The target is a PilZ domain-containing protein from Methylobacteriaceae, possibly a single domain of it. Its binding site is a patch of strands and adjoining loops, approached here by a helical minibinder of 75 residues.

Target sequence: MADWREAVSRGDRPARTPSPKRFRVMQQGRIVLGPEHLLPCIVRDLSPRGASLRLPRPTALPERFDLVIAGHELRTVAVQLRWQRADFAGVTFLPRD

Starting binder: SEEEALAAGLYSFGELVRMMFEIIDEMREERRRGRRRRRRRRRLRRRFRRILRQLRENEPNAYRFFKRRLERFEQ

The site combines the target's nonpolar Leu38, Val68 and Leu74 with polar residues including Arg30, Glu36, His37 and Glu73. The binder meets it with helices 2 and 4. All structures and binding outcomes below are predictions, with no affinity measurements behind them.

## Mutant 1

F13Q+N61D+R69E is a far poorer predicted binder than the start, with no reliable placement on the target. The binder's Phe13 originally lies against target His72, Glu73 and Leu74, and its Asn61 hydrogen-bonds to Glu73. Losing the ring and setting an aspartate beside that glutamate could both be costly.

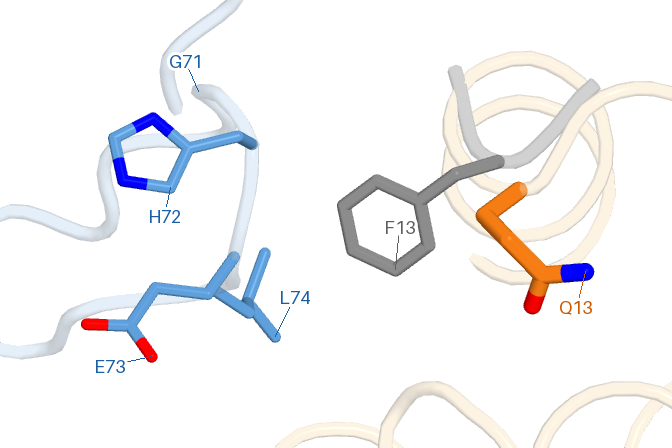
F13Q, overlaid on the earlier pose beside target His72, Glu73 and Leu74, with the old side chain gray, the new one orange and target residues blue. Each close-up shows one of several predicted models, with close polar atoms joined by dashes; some don't hold up in repeat predictions, and the text doesn't count them.

## Mutant 2

E22Q+R28A+R31A gives a poorer predicted binder. The alanines give up the binder's hydrogen bond to target His37 and its salt bridge to Glu36, presumably because they are short and nonpolar. Position 22 also loses a marginal contact with target Arg30.

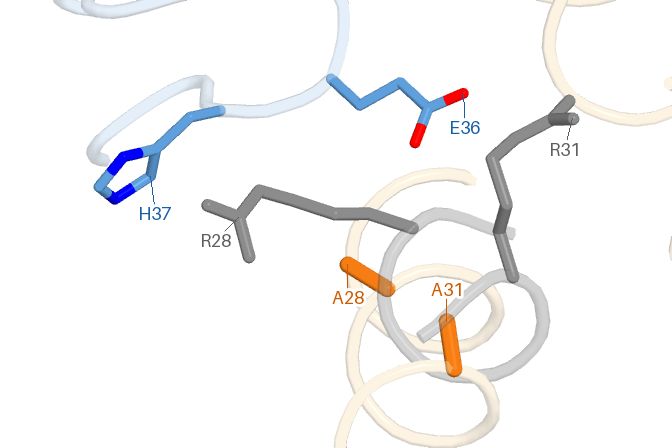
R28A and R31A beside target Glu36 and His37.

## Mutant 3

F21R+F65L+F73I is a much poorer predicted binder, and its docking is uncertain. The binder's Phe21 and Phe65 together cover target Arg30, Leu38, Val68 and Leu74, whereas Phe73 makes no lasting contact. Arginine at 21 probably suits neither the leucines nor the like-charged Arg30.

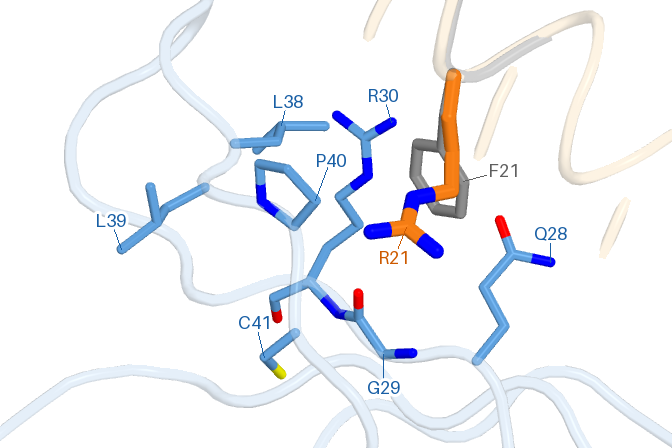
F21R, overlaid on the earlier pose near target Arg30 and Leu38.

## Mutant 4

With D25S+R31V, the design becomes a far poorer predicted binder and finds no dependable pose. Binder Asp25 forms a salt bridge with target Arg30, as binder Arg31 does with Glu36. Neither replacement is charged, which suggests that at least one pairing matters.

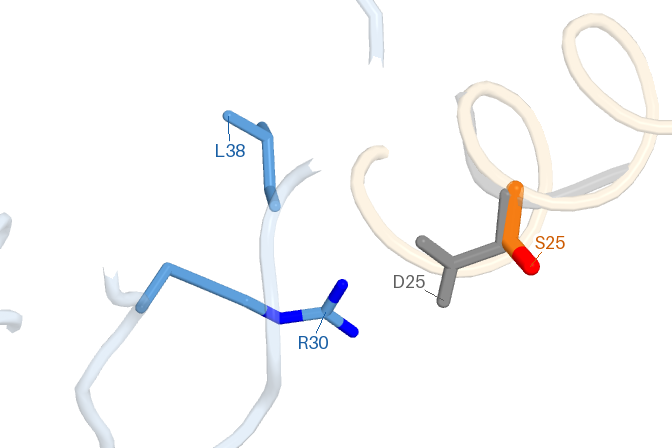
D25S, overlaid on the earlier pose near target Arg30 and Leu38.

## Mutant 5

F13Y+A62L+R69A is a much poorer predicted binder, without a convincing complex. Binder Phe13 and Ala62 both touch target Leu74, so an added hydroxyl or a larger side chain may crowd it. The lost Arg69 only grazes target Pro35.

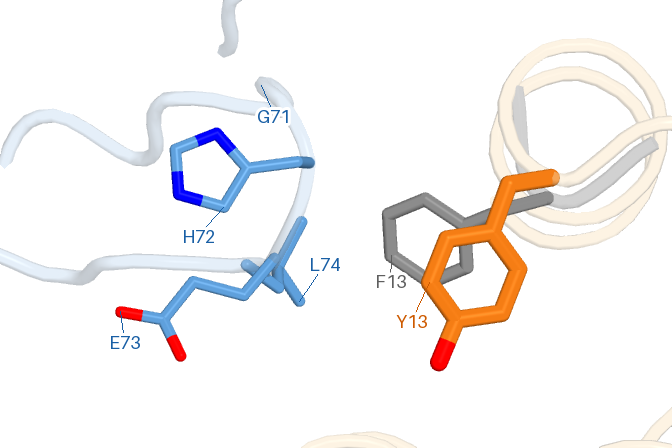
F13Y, overlaid on the earlier pose near target His72, Glu73 and Leu74.

## Mutant 6

A far poorer predicted binder results from E59L+F66T, and its position is unresolved. Binder Glu59 only brushes target His72, but Phe66 rests against Leu74, which a small, polar threonine would probably cover less well.

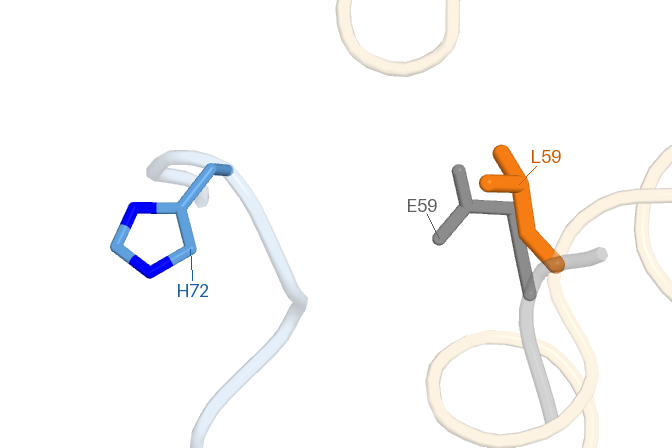
E59L, overlaid on the earlier pose beside target His72.

## Mutant 7

F21W+F65Y is a poorer predicted binder and cannot be placed with confidence. Both binder positions stay aromatic, but the larger, more polar rings may fit badly over target Leu38, Val68 and Leu74.

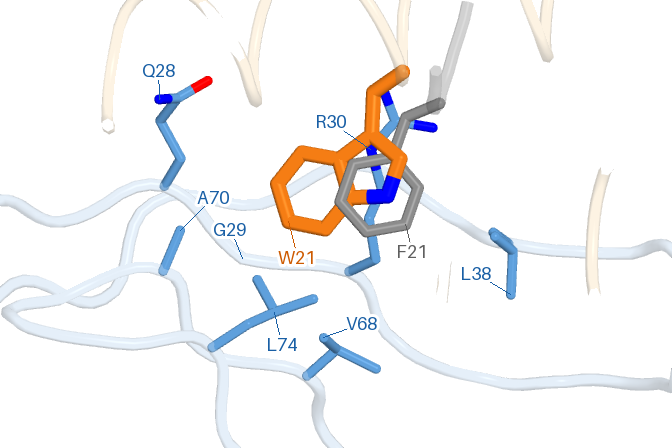
F21W near target Arg30, Leu38, Val68 and Leu74.

## Mutant 8

S12E alone makes a much poorer predicted binder, with no trustworthy pose. Binder Ser12 has no steady contact with the target, so contacts do not explain this. It directly precedes helix 2 and may cap it, as serines often do.

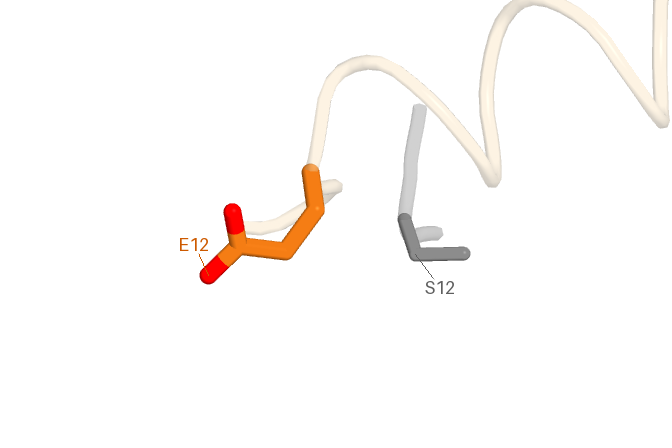
S12E, with no target residue close enough to draw.

## Mutant 9

I24A+R28K is a far poorer predicted binder whose docking is unsettled. Binder Ile24 lies against target Leu38, and Arg28 hydrogen-bonds to His37. Alanine offers less nonpolar surface and lysine lacks arginine's flat guanidinium group; either could be responsible.

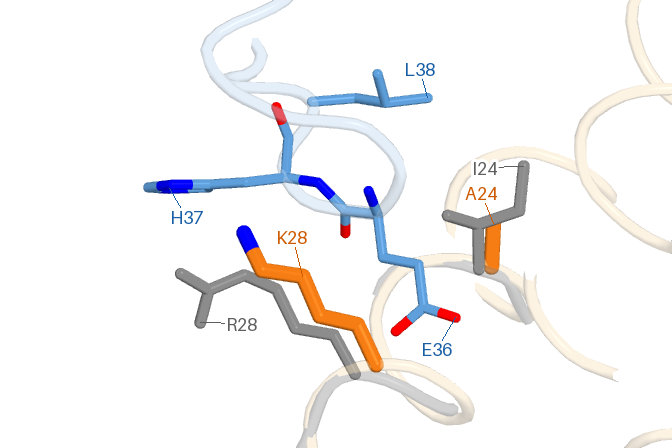
R28K and I24A, overlaid on the earlier pose near target Glu36, His37 and Leu38.

## Mutant 10

G14Q yields a far better predicted binder and becomes the best design so far. Binder Gly14, early in helix 2, scarcely reaches target Gln28. Gln14 hydrogen-bonds to Gln28, including through a backbone atom, and to the backbone of target Ala70 and Gly71. Its amide can both donate and accept hydrogen bonds, which likely suits these polar groups, and glutamine also favors a helix more than glycine does.

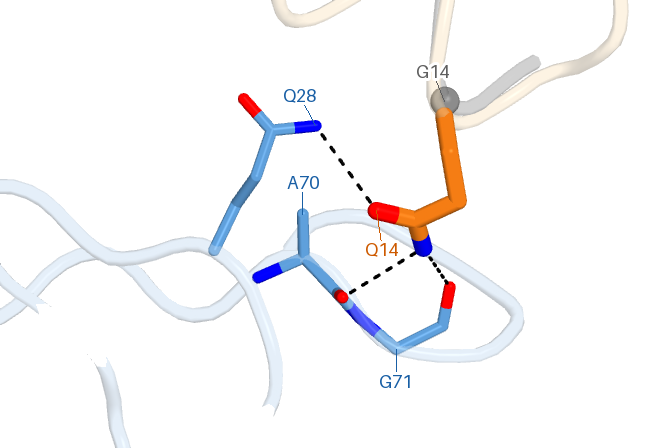
G14Q beside target Gln28, Ala70 and Gly71.

## Mutant 11

Added to G14Q, R28K+E59D+F65Y gives a much poorer predicted binder with no reliable pose. Binder Arg28 touches target His37, Glu59 grazes His72, and Phe65 meets Leu38, Val68 and Leu74. A hydroxyl among those nonpolar side chains is a plausible liability, as in mutant 7, but F65Y is not isolated in either.

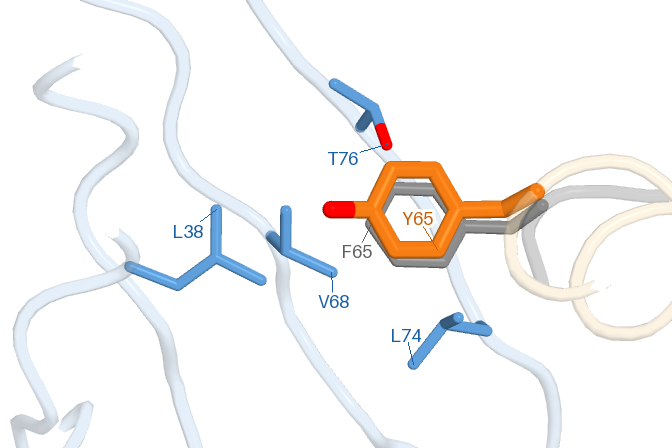
F65Y, overlaid on the earlier pose near target Leu38, Val68, Leu74 and Thr76.

## Mutant 12

R69L+F73Y is a poorer predicted binder than the best design so far. In helix 4 of the binder, Leu69 settles against target Leu38, which Arg69 only brushes, and Tyr73 gains a faint contact with Glu36. These added contacts do not account for the decline.

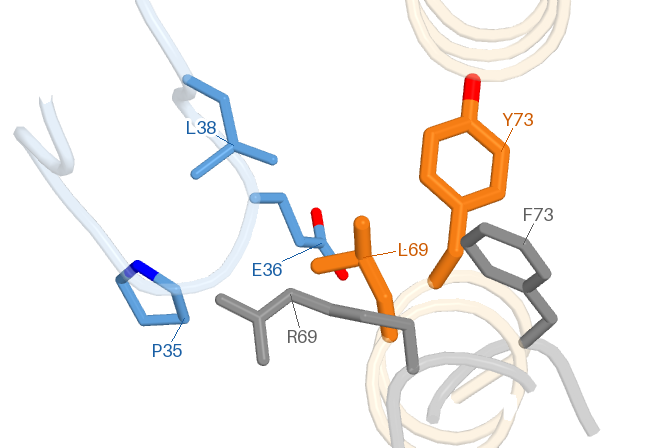
R69L and F73Y near target Pro35, Glu36 and Leu38.

## Mutant 13

I24R+D25T+N61Y produces a far poorer predicted binder, with no clear placement. It replaces the binder's partners for target Leu38, Arg30 and Glu73 at once. Bringing in a positive charge while removing the acid that pairs with Arg30 may be especially unfavorable.

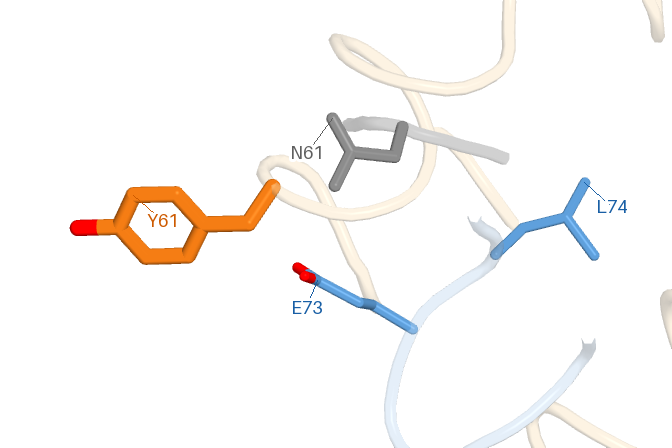
N61Y, overlaid on the earlier pose beside target Glu73 and Leu74.

## Mutant 14

D25Q+F66I is a much poorer predicted binder and docks without confidence. Glutamine cannot reproduce binder Asp25's salt bridge to target Arg30, and isoleucine may cover Leu74 less well than Phe66 does. Their separate effects are unknown.

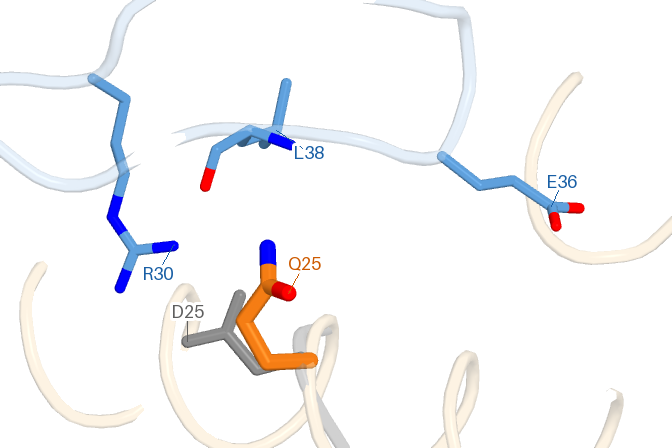
D25Q, overlaid on the earlier pose near target Arg30, Glu36 and Leu38.

## Mutant 15

R45L+E59Y+F73Y is a better predicted binder, and all three substitutions join the best design so far. In a binder loop, Tyr59 lies against target Glu73, where Glu59 only grazes His72. This adds surface and may relieve repulsion between acids. Nearby, binder Asn61 trades its hydrogen bond to Glu73 for packing, Ala62 gains a backbone hydrogen bond to Glu73, and Phe21 loses target Leu74. Positions 45 and 73 make no lasting target contact, though they may contribute indirectly.

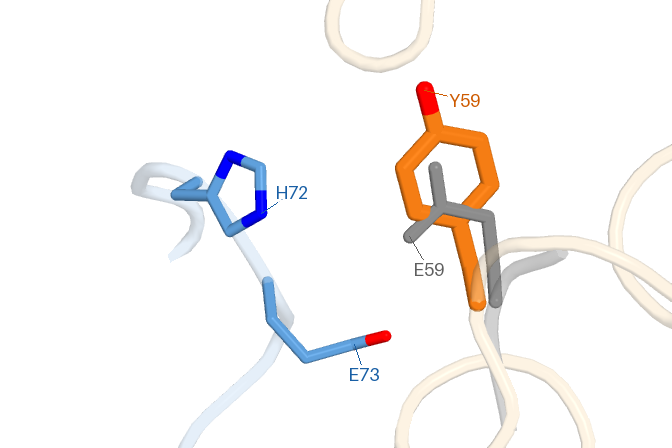
E59Y beside target His72 and Glu73.

## Mutant 16

E4A+M27L+R69L is about as good a predicted binder as the best design so far, and is not retained. Binder positions 4 and 27 stay off the target, while Leu69 brushes Pro35 and Leu38. Target Glu36 gains a salt bridge from binder Arg72 and a hydrogen bond to its backbone from Arg28. Binder Ile24 and Phe66 lose their contacts with target Leu38 and Leu74, perhaps canceling those gains.

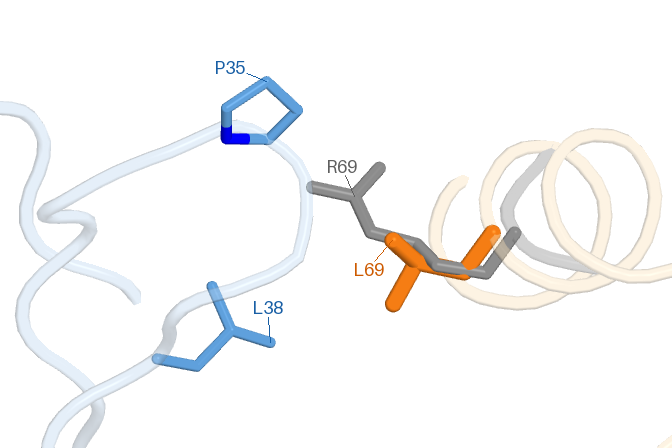
R69L near target Pro35 and Leu38.

## Mutant 17

G9A+I51V makes a poorer predicted binder. Neither the binder's loop position 9 nor position 51 in helix 3 holds a target contact, before or after. The cause may lie in the binder's own fold.

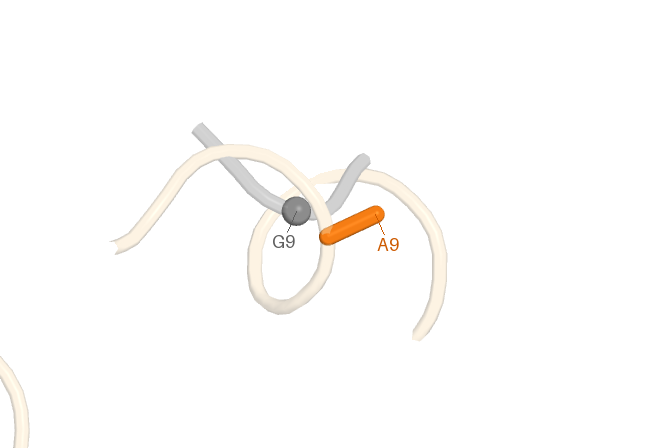
G9A, with no target residue close enough to draw.

## Mutant 18

E4A+R69L is a better predicted binder and is carried forward. Binder Ala4 stays off the target, but Leu69 lies against target Glu36, whereas Arg69 has no steady contact. Binder Phe65 regains target Leu38, and Arg72 forms a salt bridge with Glu36. Mutant 16 differs only by M27L, which therefore appears to erase the benefit. Given mutant 12, any advantage of Leu69 seems to depend on the accompanying sequence.

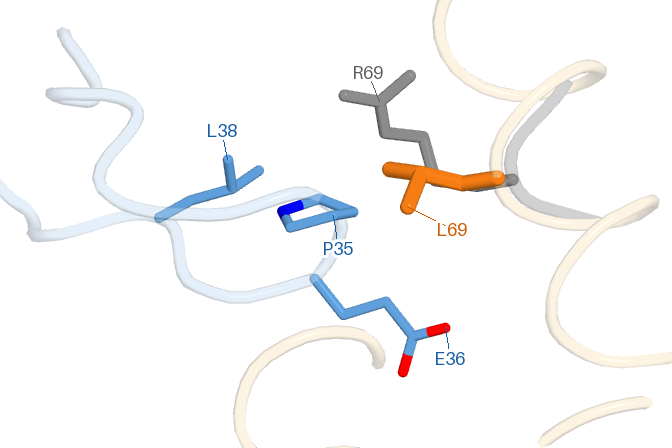
R69L near target Pro35, Glu36 and Leu38.

## Mutant 19

Y59K gives a poorer predicted binder. Binder Lys59 keeps the contact with target Glu73 and adds a hydrogen bond to the His72 backbone, while Arg28 gains one to the Glu36 backbone. However, binder Ile24 and Phe65 lose target Leu38, and Leu69 loses Glu36. The tyrosine ring may support a pose that packs better across the site.

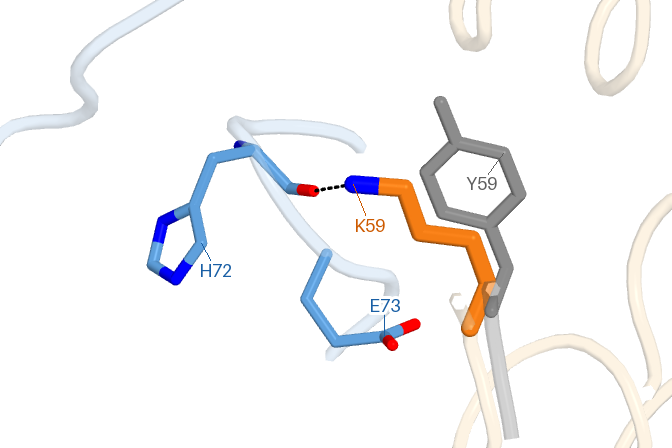
Y59K beside target His72 and Glu73.

## The resulting design

The best design overall is mutant 18, carrying E4A+G14Q+R45L+E59Y+R69L+F73Y. It is a far better predicted binder than the start, and its interface is modelled with confidence.

Final binder: SEEAALAAGLYSFQELVRMMFEIIDEMREERRRGRRRRRRRRRLLRRFRRILRQLRENYPNAYRFFKRLLERYEQ

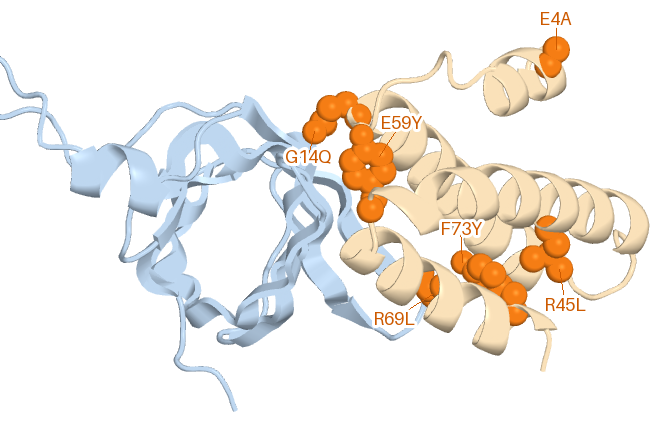
The final complex, with the target pale blue, the binder pale orange and side chains that differ from the start as orange spheres.

The predictions favor a nonpolar center over target Leu38, Val68 and Leu74, supplied by the binder's phenylalanines at 13, 21, 65 and 66, together with Val17, Ile24 and a small Ala62. Around it they favor matched polar partners: Asp25 for target Arg30, Arg28 for His37, Arg31 and Arg72 for Glu36, and Asn61 for Glu73. Most of these preferences are inferred from contacts or grouped substitutions.

The clearest single gain comes from the binder's glutamine at 14, which reaches target Gln28 and the backbone of Ala70 and Gly71. Tyrosine is favored over lysine at 59, beside target Glu73, and Leu69 and Tyr73 lie against target Glu36 in the final context. The predictions argue against resizing or adding polarity to the central side chains, neutralizing the salt bridges, or putting glutamate at 12. Even binder positions that never touch the target cannot be assumed free to change.